# Designing a nanobody against toluene monooxygenase

The starting design is a 117-residue nanobody (VHH) modelled against a bacterial toluene monooxygenase, or possibly one domain of it. Its CDR2 lies across a helix and a neighbouring strand of the target, while CDR3 reaches an adjacent patch of strands and loop.

Target sequence: MMSEEVAGVYDRVGPVLQAGTVTNAIIAAIKDLNKDVMVVDRGAYVRVLVPQCCVVTRSAIEKHLGRPFRFPGELETVMSAFKGSLQLNQEDAAWRFAVRTRKSG

Starting design: QVQLVESGGGLVQAGGSLRLSCAASGISFRSYTVAWYRQDPGKQRALVARIMSSGHTYYDDSVKGRFTISRDNAKNTVHLQMNSLKPEDTAVYYCNALNVDYFESYWGQGTQVTVSS

Structure prediction before any mutation:
Amino acid sequence: MMSEEVAGVYDRVGPVLQAGTVTNAIIAAIKDLNKDVMVVDRGAYVRVLVPQCCVVTRSAIEKHLGRPFRFPGELETVMSAFKGSLQLNQEDAAWRFAVRTRKSG
Amino acid sequence: QVQLVESGGGLVQAGGSLRLSCAASGISFRSYTVAWYRQDPGKQRALVARIMSSGHTYYDDSVKGRFTISRDNAKNTVHLQMNSLKPEDTAVYYCNALNVDYFESYWGQGTQVTVSS
């Protein structure tokens, strides 16, 4: 059985976002709503990782952006990739770990 | 080494269709986000459509309902089906593949699409 620490390393989830003003608001919203947020800035792209589950809401993004935010469309425009299983609706997004592995054969 | 090769471009009349293909060697598309970009002279490349390794897709508003991106991991290819083409769709189209773990991307050399009135 893997230790809890090792499982924690494999269980980080979240989006890869194109750098820019919208992304800055999304990152701020993620920091408001999640614990232990890791941000890896690679210039043109920013990877955001949260243990187990990363969540963000339209309202949290709008708080930081200072304008209405078209959710999920504007999120999808800047999200180049993600880690985990994405659940997405008109009000929030969640990236989750521990979804079962793909069936073999 | 890694190569992305686009094909399927050409000259077509307005209202017509083209199917662009992007074939990869040196990498397996299975783990990549693959996208089609277009470039007009003197402008930066603009995102047209994206398909993630998960199968999630995105389309620019100008092409929704007309273009469809798809992936065939077994053949290591990604396609852009372009229907109801308009003269404003004229551009060079590029395939891009992004490795989400290393933030490395690869570009093809592009394929010209020309839509005449």

Residues are numbered sequentially along each chain, not by an antibody scheme. In CDR1, binder T33 hydrogen-bonds to the backbone of target S80. In CDR2, R50, M52, S54 and Y58 cover the target from E76 to F82. In CDR3, V100 meets target R47 and A81, and F103 rests on target V16, R42, Y45 and R47.

All structures and mutation effects here come from computational prediction, not from measurement. Each step mutates the binder and is compared with the parent, the best design up to that point.

## 1. M52->F

M52->F in CDR2 is predicted to be neutral. The phenylalanine lies against target M79, A81 and F82, just as the methionine does. This hydrophobic patch seems to accept a rigid ring as readily as a flexible chain. The parent keeps M52.

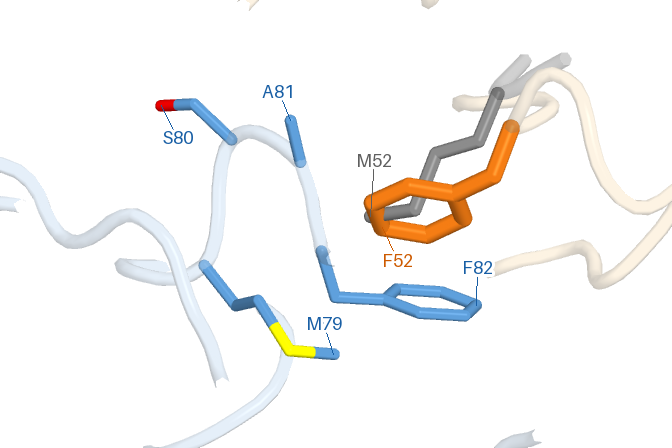
M52->F beside target M79, S80, A81 and F82, with the old side chain gray, the new one orange and target residues blue. Only one of the repeated predictions is pictured each time, with dashes for its possible hydrogen bonds; the description keeps to bonds found in a majority of the models.

## 2. F103->E

F103->E in CDR3 leaves predicted affinity about level, and F103 stays. Glutamate still touches target R42 and Y45 but gives up V16 and R47. A negative charge near the arginines may offset the lost packing, although no salt bridge appears.

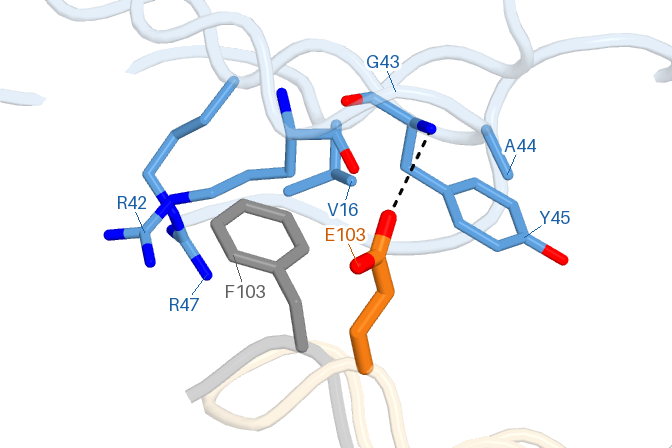
F103->E with target V16, R42, G43, A44, Y45 and R47.

## 3. R50->I

With R50->I in CDR2, predicted affinity falls, so the mutation is dropped. The arginine hydrogen-bonds to the backbone of target E76 and M79 and leans on S80. The variant cannot be placed reliably, plausibly because isoleucine is short and has no side-chain donor for those backbone carbonyls.

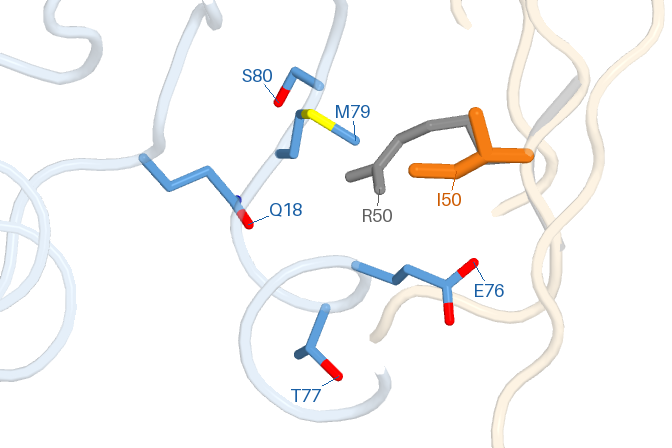
R50->I, overlaid on the parent's pose, with target Q18, E76, T77, M79 and S80.

## 4. M52->T and Y58->N

M52->T and Y58->N together give a predicted loss and are discarded. In the parent, M52 covers target M79, A81 and F82, while Y58 lies on helical E76 and T77 and hydrogen-bonds to T77. Both replacements are smaller and polar, and the variant's position is uncertain. Either could be responsible.

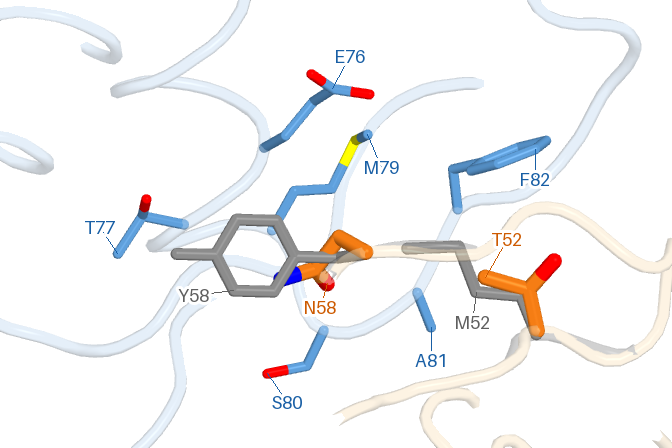
M52->T and Y58->N, overlaid on the parent's pose, with target E76, T77, M79, S80, A81 and F82.

## 5. H56->I

H56->I in CDR2 is predicted to be deleterious and is not kept. The histidine only grazes target F82 and L86, and no dependable pose emerges with isoleucine. Such light contact explains little, but hydrophobicity alone is apparently not enough here.

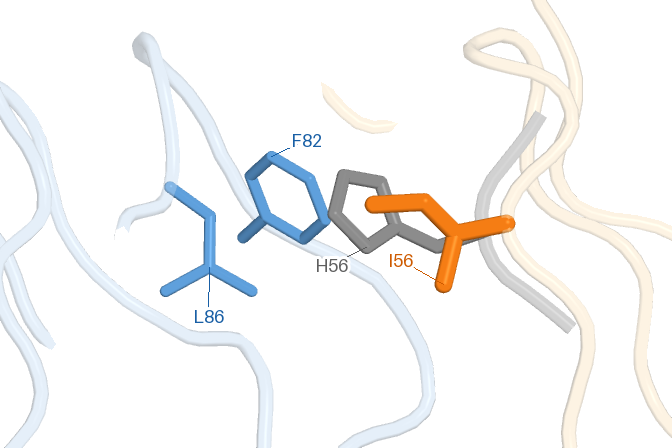
H56->I near target F82 and L86.

## 6. R50->K and F103->W

Combining R50->K with F103->W is predicted to be neutral, and the parent stands. Lysine preserves the hydrogen bonds to the backbone of target E76 and M79, though not the packing on S80. Tryptophan keeps target R42 and R47, trading V16 and Y45 for V40. Set beside step 3, this suggests that position 50 needs a long, positively charged donor.

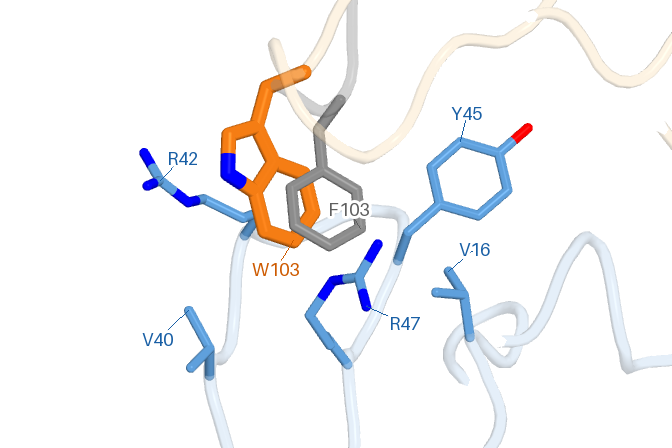
F103->W with target V16, V40, R42, Y45 and R47.

## 7. V100->W

Predicted affinity falls with V100->W in CDR3, so valine remains. V100 touches target A81, and its backbone hydrogen-bonds to target R47. The tryptophan variant finds no convincing placement, perhaps because its large ring does not fit where the loop runs close to the target.

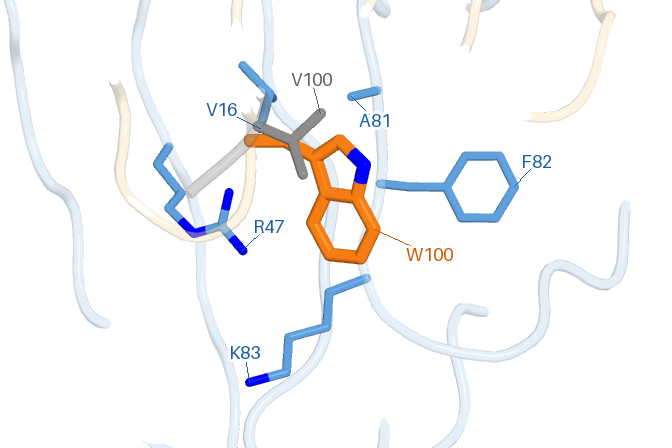
V100->W with target V16, R47, A81, F82 and K83.

## 8. Y58->R and F103->N

The pair Y58->R and F103->N brings a predicted loss and is set aside. It removes one ring from target E76 and T77 and another from the patch around target Y45, leaving the pose unresolved. Since position 103 tolerates glutamate, Y58->R is the likelier cause, but the pair cannot establish that.

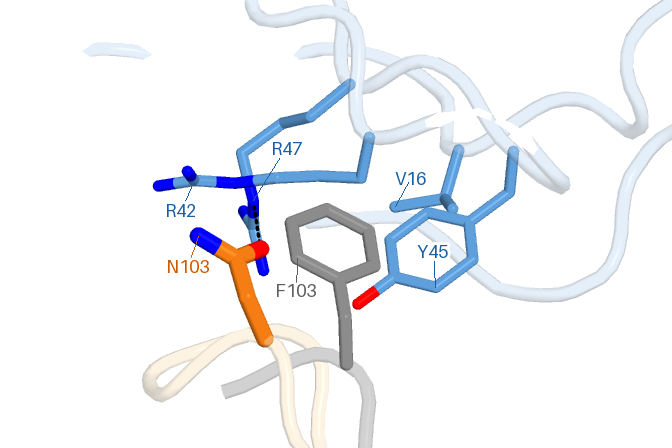
F103->N with target V16, R42, Y45 and R47.

## 9. S105->D

S105->D in CDR3 gives a predicted gain and becomes the parent. Serine has no consistent contact with the target, whereas aspartate sits against target Y45 and hydrogen-bonds to it. A carboxylate is a good acceptor for a tyrosine hydroxyl, which probably accounts for the improvement.

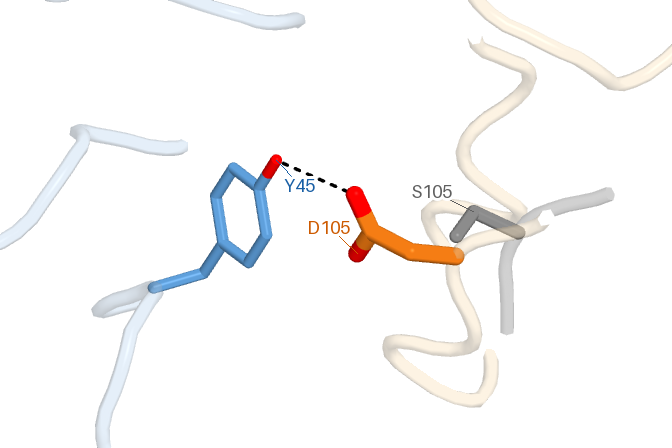
S105->D beside target Y45.

## 10. T57->S and D105->G

Together, T57->S in CDR2 and D105->G are predicted to be deleterious, and neither is retained. T57 only brushes target E76, while glycine removes the side chain that bonds to target Y45. The variant has no well-defined pose. Losing the aspartate is the likelier cause given step 9, though T57->S may contribute.

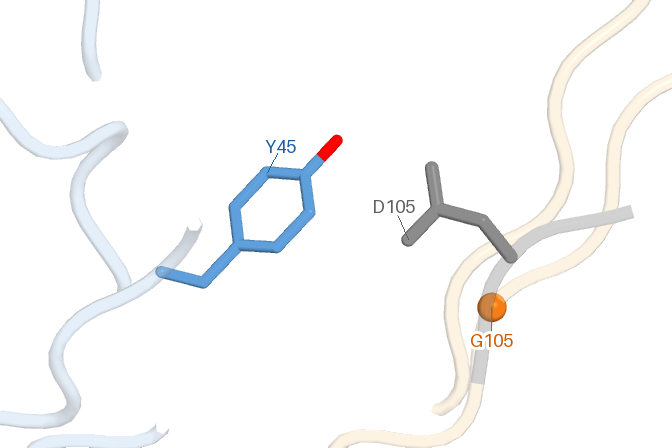
D105->G beside target Y45.

## 11. S54->D

S54->D in CDR2 produces a predicted loss, so S54 stays. In this parent the serine just skims target F82, and the aspartate variant cannot be positioned with confidence. A charge beside that nonpolar ring may be costly to desolvate, but the contact is too slight to say.

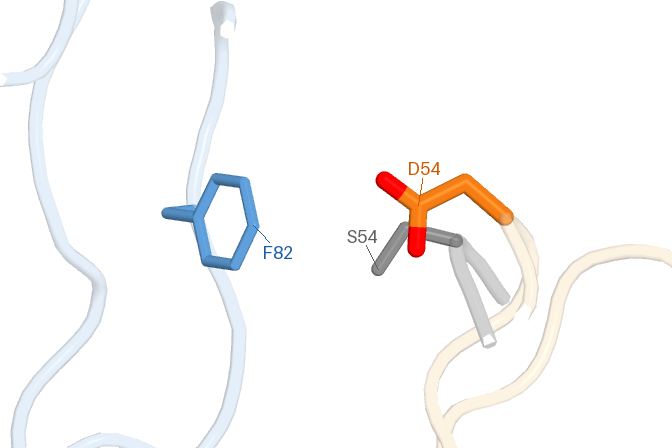
S54->D near target F82.

## 12. L98->Q

With L98->Q in CDR3, predicted affinity falls sharply, and the mutation is dropped. Leucine rests against target Y45, while the glutamine variant lacks a reliable pose. The two side chains are broadly similar in size, so the result points to a need for nonpolar surface here.

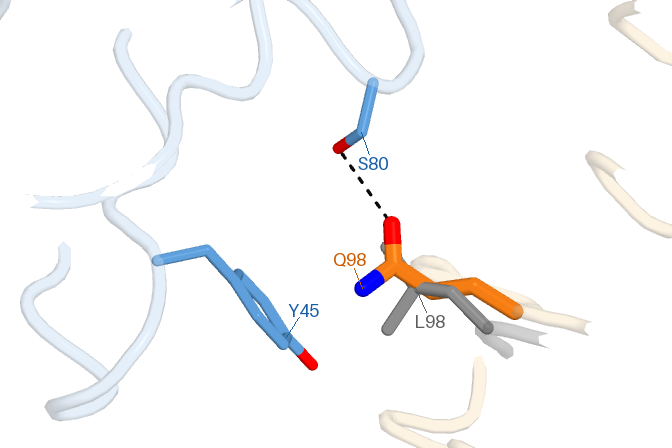
L98->Q with target Y45 and S80.

## 13. M52->L and N96->H

M52->L paired with N96->H in CDR3 is a predicted loss and is not carried forward. M52 spans target M79, S80, A81 and F82, while N96 has no persistent target contact. The variant's placement is unclear. Branched leucine may fit the patch poorly, or histidine may disturb the base of CDR3.

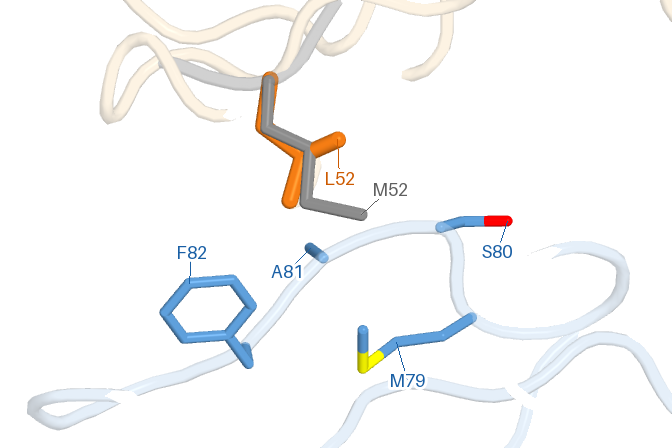
M52->L with target M79, S80, A81 and F82.

## 14. Y58->L

Y58->L is predicted to be strongly deleterious, and tyrosine is retained. Leucine cannot reproduce the hydrogen bond to target T77 or the flat ring lying on target E76 and T77, and no trustworthy pose results. This single mutation suggests that replacing Y58 could also explain the losses in steps 4 and 8.

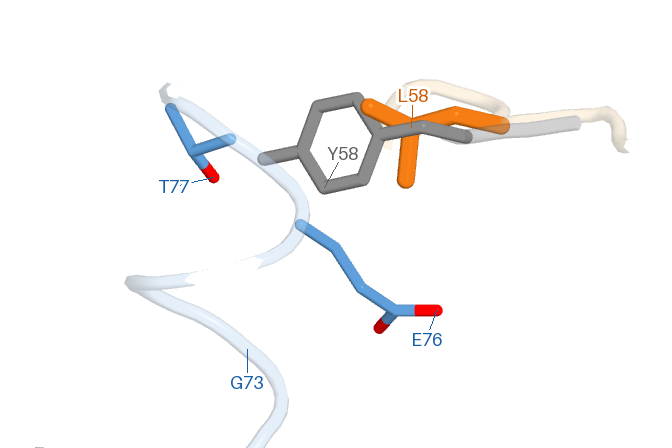
Y58->L with target G73, E76 and T77.

## 15. V100->W

V100->W, now on the parent carrying D105, again gives a predicted loss and is discarded. Valine still touches target A81, with its backbone bonded to target R47, and the tryptophan variant remains poorly placed. Crowding is still a reasonable explanation.

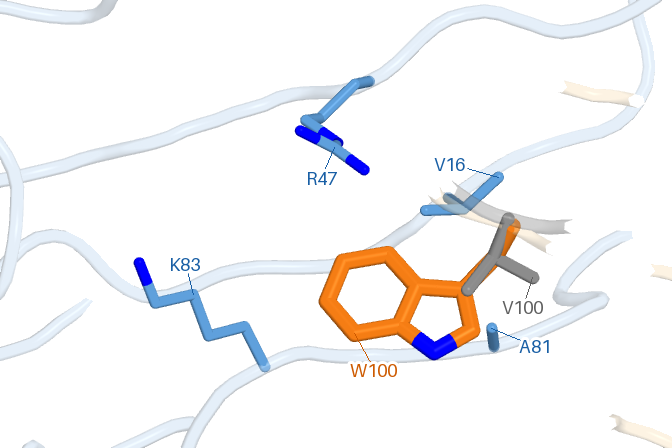
V100->W with target V16, R47, A81 and K83.

## 16. L98->F and V100->A

With L98->F and V100->A, predicted affinity rises sharply, and both enter the parent. Phenylalanine keeps the contact with target Y45 and extends to V16 and S80. Alanine only grazes target V16, R47 and A81, and the backbone hydrogen bond to R47 is gone.

Broader nonpolar packing at 98 would agree with step 12, and a small residue at 100 may make room for it. Neither mutation is tested alone, so the gain belongs to the pair.

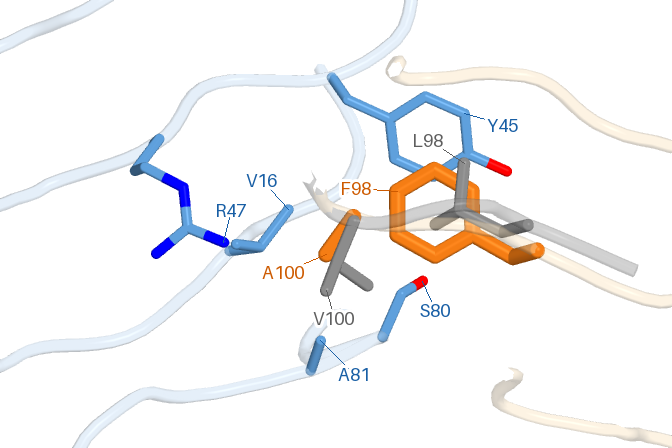
L98->F and V100->A with target V16, Y45, R47, S80 and A81.

## 17. F103->W

On its own, F103->W gives a predicted loss, so F103 remains. Tryptophan keeps the phenylalanine's contacts with target R42, Y45 and R47 and adds V16, while binder Y58 picks up target G73. These contacts do not explain the loss. The same mutation is part of a neutral pair in step 6, so its effect may depend on the rest of the binder.

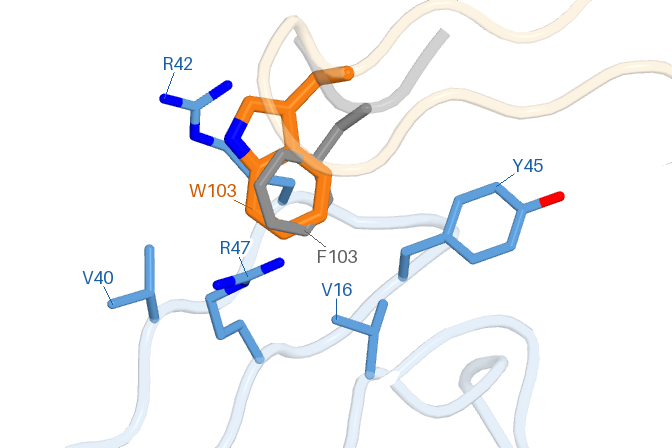
F103->W with target V16, V40, R42, Y45 and R47.

## 18. H56->Y

H56->Y is predicted to be beneficial and joins the parent. By this stage the histidine hydrogen-bonds to target E76 and lies against F82. Tyrosine does both and also reaches target L86. A ring with a polar tip seems to suit this mixed surface, which would also explain the poor result with isoleucine in step 5.

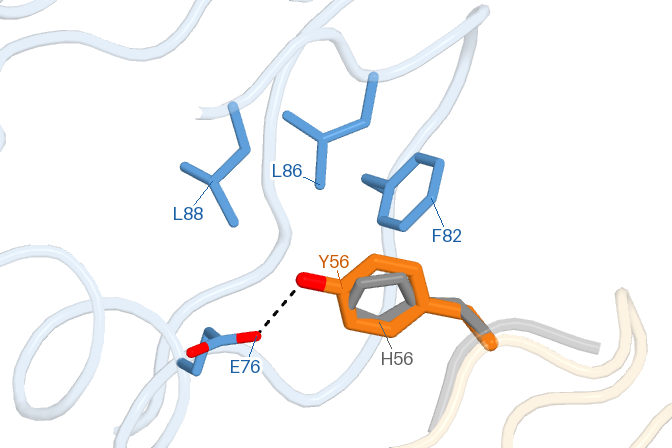
H56->Y with target E76, F82, L86 and L88.

## 19. M52->Y

M52->Y makes little difference to predicted affinity, and methionine is kept. Tyrosine covers the same stretch, target M79 to F82, and adds a hydrogen bond to the M79 backbone, while binder F98 gains target A81. However, binder Y37 loses its hydrogen bond to target Q18, and binder R50 no longer leans on target S80. These changes may cancel out.

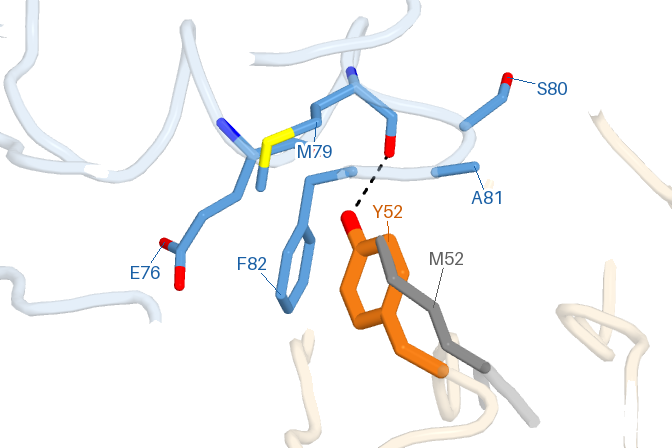
M52->Y with target E76, M79, S80, A81 and F82.

## The best design

The best design comes from step 18 and carries H56->Y, L98->F, V100->A and S105->D. It shows a large predicted gain over the start, and its interface is modelled with confidence.

Final design: QVQLVESGGGLVQAGGSLRLSCAASGISFRSYTVAWYRQDPGKQRALVARIMSSGYTYYDDSVKGRFTISRDNAKNTVHLQMNSLKPEDTAVYYCNAFNADYFEDYWGQGTQVTVSS

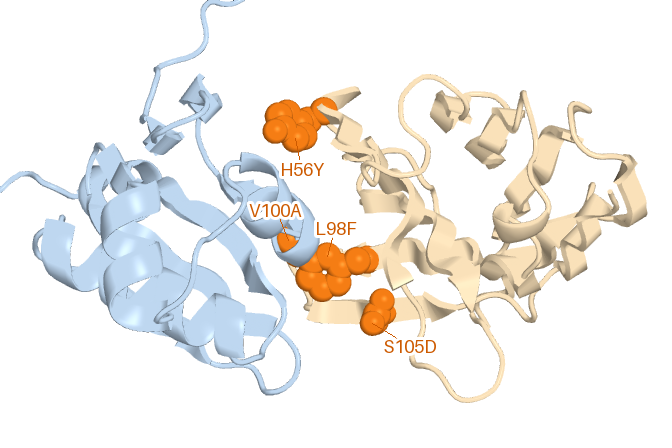
The final complex, with the target pale blue, the binder pale orange and side chains that differ from the start as orange spheres.

## What the predictions favor

Around the target's helix, the predictions favor hydrogen-bond donors with reach. Binder position 50 suits arginine, or apparently lysine, directed at the backbone of target E76 and M79. Tyrosine is preferred at 58, bonding to target T77, and at 56, bridging target E76 and the nonpolar F82 and L86. Position 52 accepts methionine or an aromatic ring over target M79 to F82.

Around target Y45, they favor a nonpolar residue at binder position 98, best seen as phenylalanine paired with alanine at 100, and an aspartate at 105 to hydrogen-bond with Y45. Position 103 tolerates glutamate in the starting design, but nothing tried improves on phenylalanine.

Binder T33 also bonds to the backbone of target S80. From the framework, Y37 bonds to target Q18, L47 rests on target T77, and D61 forms a salt bridge with target R70. None of these is mutated, so their importance is untested.

The predictions argue against branched aliphatic residues at binder positions 50, 56 and 58, aspartate at 54, glutamine at 98, and tryptophan at 100 or, in the later design, at 103.